# A minibinder against a Bordetella Fe2OG dioxygenase domain

The binder covers a surface of largely hydrophobic strands, bordered by helices and by loops that carry polar and charged side chains. This surface belongs to an Fe2OG dioxygenase domain-containing protein from Bordetella genomosp. 1.

Target sequence: MARQAAGQAMPAVLPPAWRARFDGVRDTLAALAARWRGAQADPGLALDAWVRAVDAEQDAPLVTSGDADAGFGLLLVVLLNRPGVDFDGGELVLAEQRPRMQTRPHVVPLRQGDLAVIAAAGRPVQGARGPYRVTARHGVARVRGGTRIALMAGWPLARVHV

Starting binder, 81 residues: MTYEEMIEDVLNKGWRKFYLLVIESPDDPVIIIRPLSKKEVEEGEEVEGELLEEYEEDGIVTKKYRNEDGDIIYLIYEKED

A model of the two together, with the target as the first chain:
Amino acid sequence: MARQAAGQAMPAVLPPAWRARFDGVRDTLAALAARWRGAQADPGLALDAWVRAVDAEQDAPLVTSGDADAGFGLLLVVLLNRPGVDFDGGELVLAEQRPRMQTRPHVVPLRQGDLAVIAAAGRPVQGARGPYRVTARHGVARVRGGTRIALMAGWPLARVHV
Amino acid sequence: MTYEEMIEDVLNKGWRKFYLLVIESPDDPVIIIRPLSKKEVEEGEEVEGELLEEYEEDGIVTKKYRNEDGDIIYLIYEKED
Repeated sequence: MARQAAGQAMPAVLPPAWRARFDGVRDTLAALAARWRGAQADPGLALDAWVRAVDAEQDAPLVTSGDADAGFGLLLVVLLNRPGVDFDGGELVLAEQRPRMQTRPHVVPLRQGDLAVIAAAGRPVQGARGPYRVTARHGVARVRGGTRIALMAGWPLARVHV
Repeated sequence: MTYEEMIEDVLNKGWRKFYLLVIESPDDPVIIIRPLSKKEVEEGEEVEGELLEEYEEDGIVTKKYRNEDGDIIYLIYEKED
């Protein structure tokens, strides 16, 4: 995750109850995370949360959290403001890079308050010649007006902030 | 409004209840968990598709649907009497 892009990622202070709730989401989805990672995830990893703002005429390019840290293997996105009201464009975009097929982007329509759970780095898929791994990438389409504001959260292996 | 205030407002308004919509897409690596208002649950407005299962455990109703795109949608809410 490119949390260090030019002042667009700000560490988030969560209410204490919501730290526990996000850890609860992590625990509930531990089997999924293990499947996506290919290994058991450490339930003791600390939550890291930040706000991502994408201003008009900007985008967030497709990236994978594997560049930052594999960690628990889940990335959470909570949309904080209203598409079509507070900003235009700025859709969450997912893409999986497959070794032998064209990458197919998927636009994920979110409304304010939705929680999207996505793979932080990748996941296994079943192919005709057996299982293989895809690289999971995510980004934000061009914001045409306003500012898109989202809360991001994950459990990285090593914290990015000091 | 500060980012901290936005976070608290969105989470506290939307995530206080068991009225949840969980969307699993068979070909996409995403789960969407969407808090719903009581009105949305009562109207069923956000769920289109074929009802596959309905069950209740401990006062919590779960309804499982398949929409025309093949997504599996769970509507989960606390039963009120």

The binder lays its first helix across target W18, L80 and I149, and pairs its second strand with the backbone of target L115 and V117. All structures, and the effects of all sequence changes, are computed predictions rather than measurements. Each round makes one replacement in the parent sequence, the best design so far, which changes only when a replacement is explicitly kept.

## The first helix, the pairing strand and their surroundings

Round 1 makes E4Q in the binder's first helix, where the glutamate only grazes target V13. Set against the parent sequence, its predicted binding is indistinguishable. The glutamine hydrogen-bonds to the backbone of target V13, but may simply be trading away a similar bond with water.

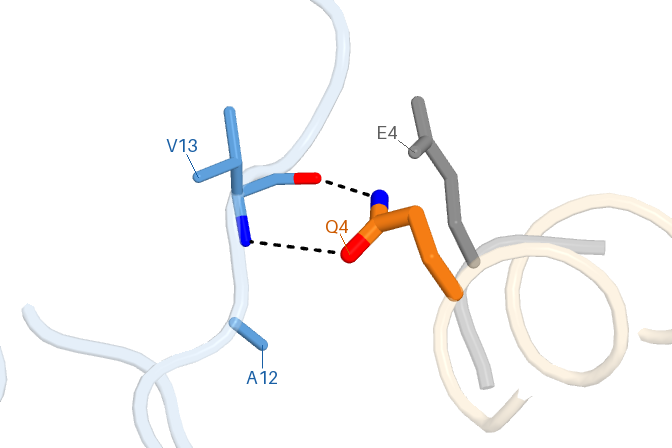
E4Q beside target A12 and V13, with the old side chain gray, the new one orange and target residues blue. These views use one predicted model apiece and draw its polar contacts as dashes; a bond that most other predictions lack is treated as absent in the text.

Round 2 tries R34H on the second strand. The arginine forms a salt bridge with target D114 and lies against target R111 despite their like charges. Predicted affinity is compromised. Histidine hydrogen-bonds to both residues, but the salt bridge goes, as do the bonds from binder P35 and E40 to target R111. Relieving the repulsion apparently does not repay these losses.

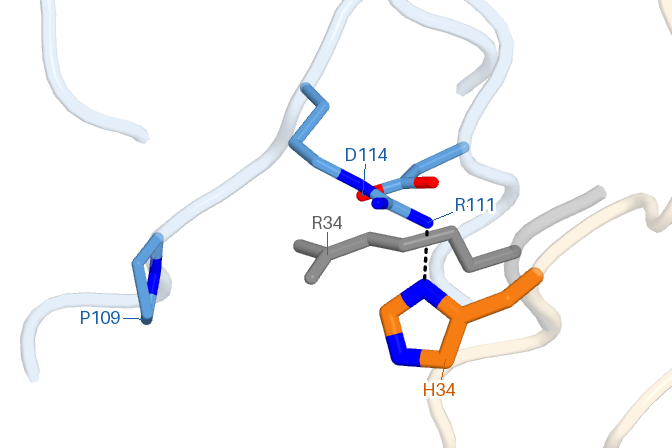
R34H with target P109, R111 and D114.

Round 3, E40A, removes the second-helix glutamate that pairs with target R111. The computed effect on binding is null. Alanine makes no lasting contact, and binder P35 loses its backbone hydrogen bond to the same arginine, so both interactions look dispensable.

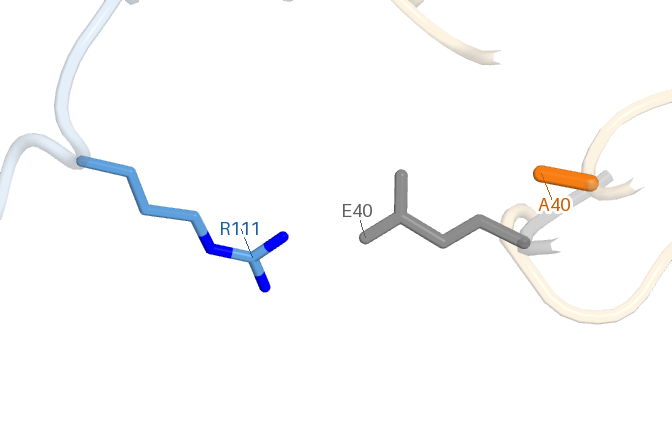
E40A near target R111.

Round 4 makes I31H, where the binder's strand shares a backbone hydrogen bond with target V117. The modelled complex seems more loosely bound. The pairing survives and histidine reaches target L32 and W36, but binder W15, P29 and I32 each give up contact elsewhere. A polar ring probably fits this greasy spot poorly and unsettles its neighbours.

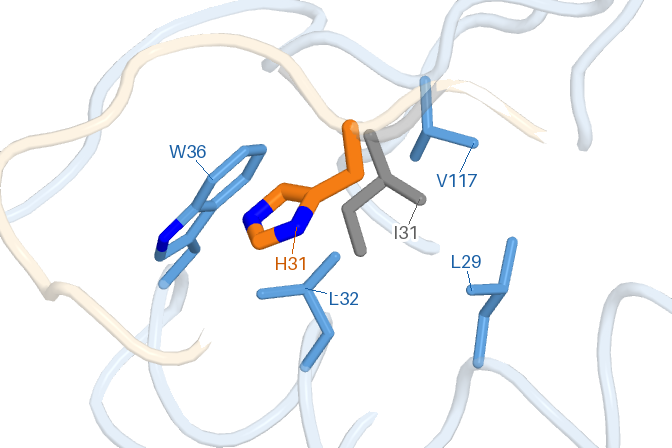
I31H among target L29, L32, W36 and V117.

Round 5, E40L, again replaces the salt-bridge partner of target R111. Predicted binding worsens. Leucine finds no stable partner, binder P35 loses its bond to target R111, and binder E8 meets target P15. Alanine suffered the same losses harmlessly, so the contacts do not explain the difference.

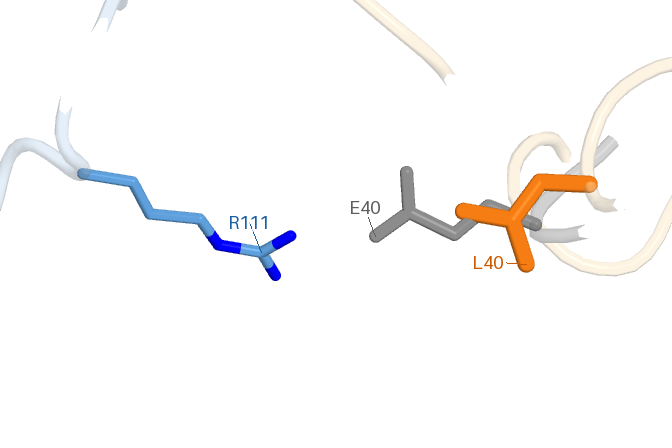
E40L near target R111.

Round 6 brings M6N to the first helix, where methionine rests against target L80 and I149. The variant's predicted binding is inferior to that of the parent sequence. Asparagine holds neither contact, and binder I7 also leaves target L80. A short, polar side chain likely cannot cover this hydrophobic patch.

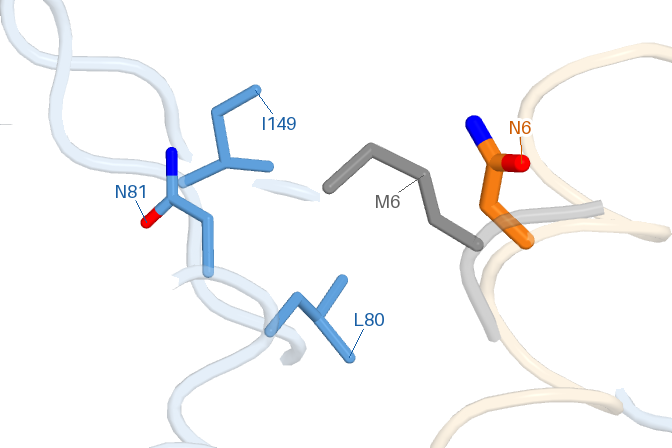
M6N with target L80, N81 and I149.

Round 7 makes V10N a turn further along, where valine touches target L80 and Q112. Predicted affinity is unaltered. Asparagine stays against target L80 and hydrogen-bonds to its backbone. That bond may offset what binder I7 loses at target L80 and binder N12 at target W18.

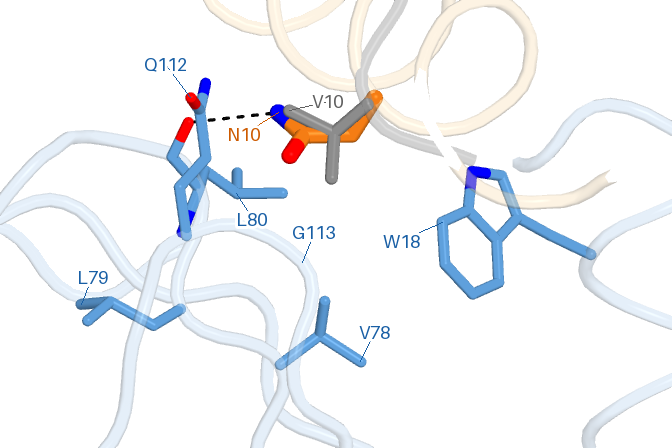
V10N with target W18, L80, Q112 and nearby residues.

## The binder's loops and the face toward target W18

Round 8, D28N, neutralizes a loop aspartate that only brushes target H106 and R123. The predicted effect on binding is neutral. Asparagine still skims target H106, suggesting that the charge contributes little in this arrangement of the loop.

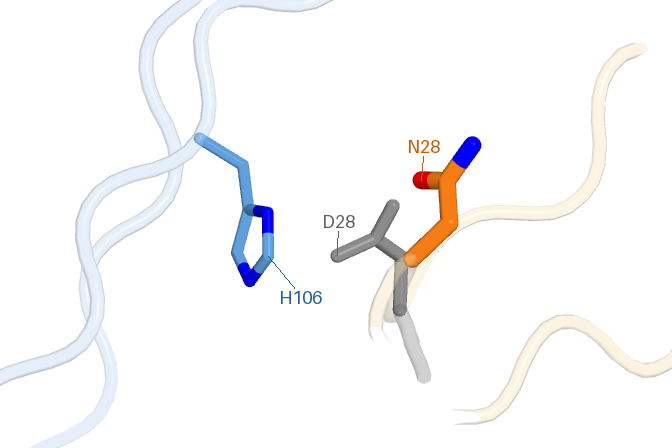
D28N near target H106.

Round 9 tries E4W, returning to the glutamate at the fringe of target V13. The modelled complex seems just as tightly bound. Tryptophan spreads over target L14, P15 and W18, and contacts form elsewhere, but binder N12 and W15 lose their hydrogen bonds to target W18 and G113, respectively. Gains and losses may cancel.

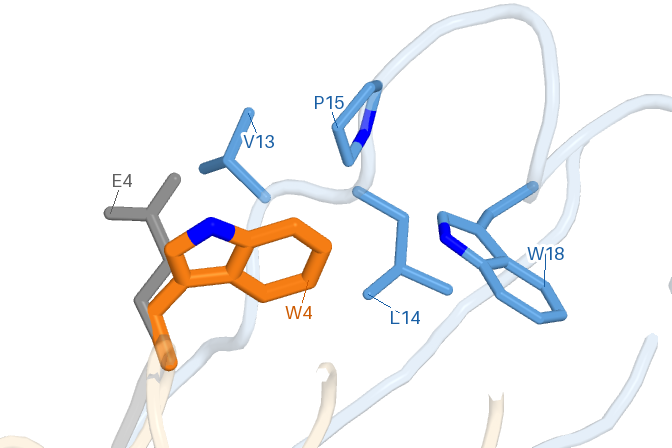
E4W with target V13, L14, P15 and W18.

Round 10 makes L36F in the loop after the second strand, where leucine scarcely reaches target R111. Binding is predicted to weaken. Phenylalanine makes no persistent contact, and binder P35 and E40 lose their bonds to target R111. Those bonds also vanish with E40A at no apparent cost, so the cause remains unclear.

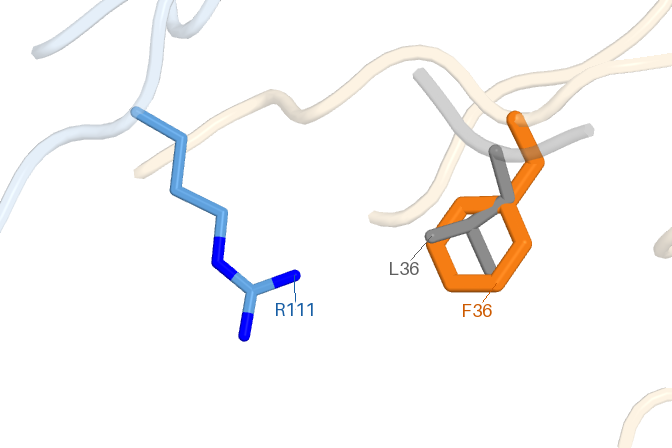
L36F near target R111.

Round 11, V30R, replaces a loop valine nestled among target L94, V108, A116 and I118. Compared with the parent sequence, predicted binding is far inferior. Arginine keeps none of these contacts, and the more distant bonds from binder P35 and E40 to target R111 disappear too. The hydrophobic pocket probably has neither room for so long a side chain nor a partner for its charge.

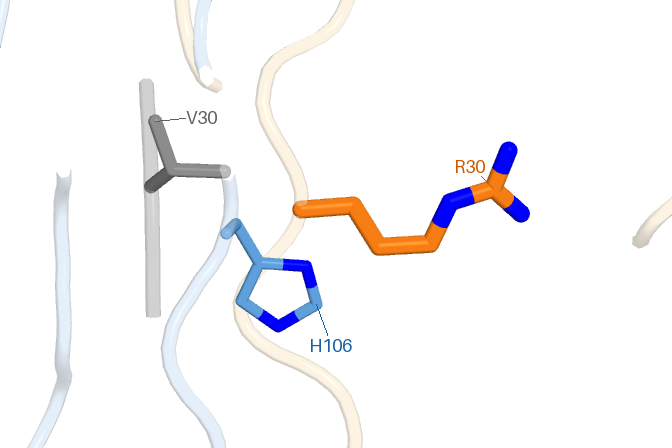
V30R near target H106, with the old binder laid onto the new pose.

Round 12 puts L11P into the first helix, where leucine leans on target W18. Expected affinity is reduced. Proline touches target Q112 instead, while binder I7 and V10 move onto target W18 and leave target L151 and Q112, respectively. Proline cannot donate a helical backbone hydrogen bond, so distortion of the helix is a plausible cause.

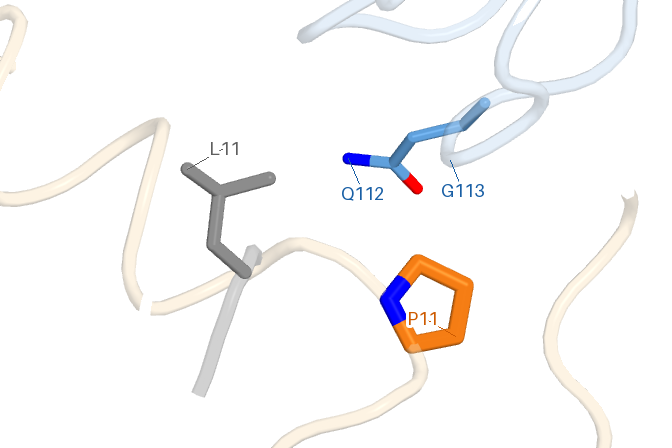
L11P near target Q112 and G113, with the old binder laid onto the new pose.

Round 13 makes P29Q in the loop before the second strand, where proline contacts target E96 and R123. The computed effect on binding is favorable, and the replacement is kept in the parent sequence. Glutamine itself retains only target E96. However, binder D27 now hydrogen-bonds to target H106, and binder D28 gains a salt bridge to target R35 and a backbone hydrogen bond to target W36. Removing the rigid proline may let the whole loop settle against the target.

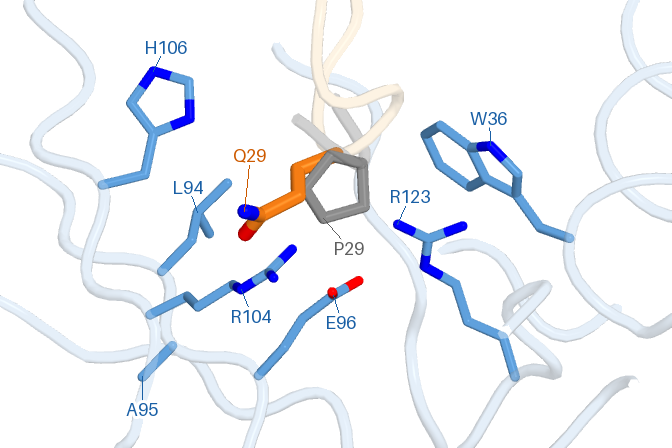
P29Q with target W36, E96, H106, R123 and nearby residues.

## The rim formed by the target's helices

Round 14 adds L11Y to the parent sequence carrying P29Q, again replacing the leucine against target W18. The modelled complex seems more tightly bound, and this replacement is also kept. Tyrosine covers target A17, W18 and R21, while binder M6 and I7 gain contacts, though some others lapse, including the bond from binder D27 to target H106. Unlike proline, the aromatic residue likely extends the contact surface while preserving the helix.

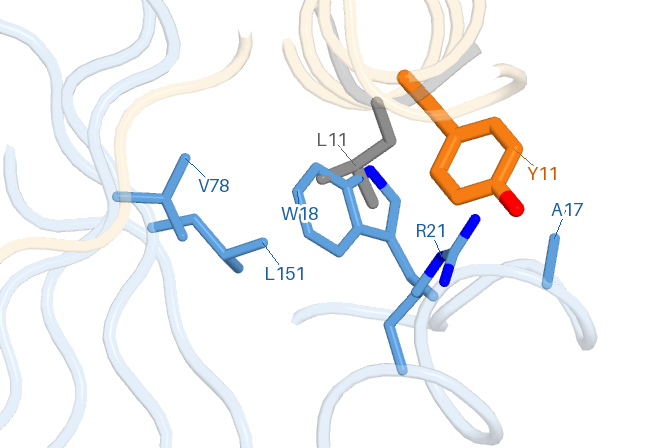
L11Y with target A17, W18, R21, V78 and L151.

Round 15 tries W15L in the first helix. The tryptophan lies against target W18 and L115, hydrogen-bonds to the backbone of target G113, and uses its own backbone to bond with target R21. Predicted binding worsens. Leucine keeps target W18 and R21 but misses target L115 and G113. It is probably too small to span the gap between the target's helix and strand, and its side chain has no hydrogen-bond donor.

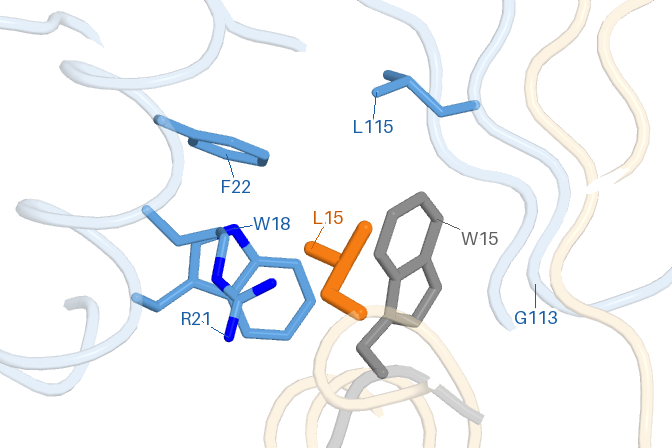
W15L with target W18, R21, F22, G113 and L115.

Round 16, D28E, lengthens the loop aspartate that now forms a salt bridge with target R35 and hydrogen-bonds to target W36. Its predicted binding cannot be told apart from that of the parent sequence, which stays as it is. Glutamate keeps the salt bridge, and a new contact with target L32 may compensate for the lost hydrogen bonds.

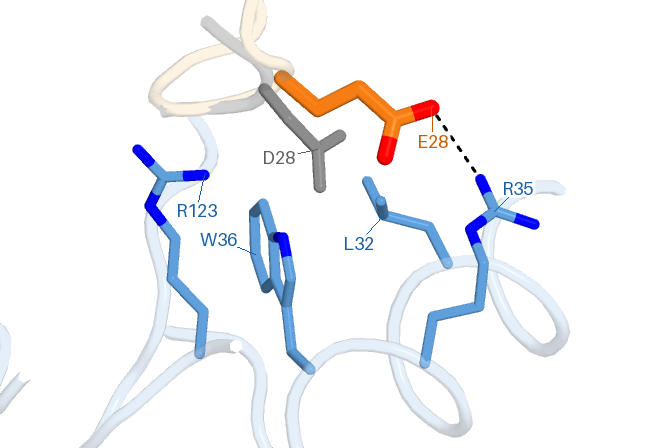
D28E with target L32, R35, W36 and R123.

## The whole interface

The best design carries P29Q/L11Y. It is predicted to bind far better than the starting binder, and its interface is modelled with confidence.

Final sequence: MTYEEMIEDVYNKGWRKFYLLVIESPDDQVIIIRPLSKKEVEEGEEVEGELLEEYEEDGIVTKKYRNEDGDIIYLIYEKED

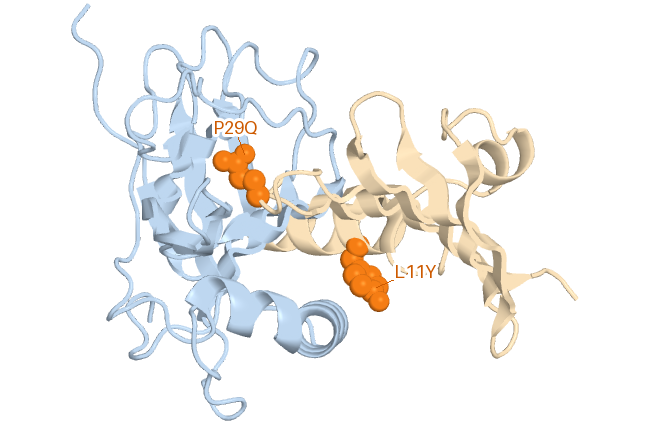
The final complex, with the target pale blue, the binder pale orange and the side chains changed by P29Q/L11Y as orange spheres.

The predictions favor a binder helix with a broad hydrophobic face: Y3, M6 and I7 over the region around target L80, I149 and L151, then large aromatics at positions 11 and 15 beside target W18. They also favor a compact hydrophobic residue at binder position 30, leading into a nonpolar strand whose I31 and I33 pair with target V117 and L115. Arginine is preferred to histidine at binder position 34, opposite target D114. Glutamine is preferred to proline at binder position 29, and with it either acidic residue at position 28 reaches target R35.

Binder positions 4 and 10 tolerate the replacements tried, and position 40 accepts alanine. The predictions argue most strongly against arginine at binder position 30. They also discourage asparagine at 6, histidine at 31, proline at 11 and a smaller side chain at 15, along with phenylalanine at 36 and leucine at 40, hydrophobic residues that find nothing to rest on in the target.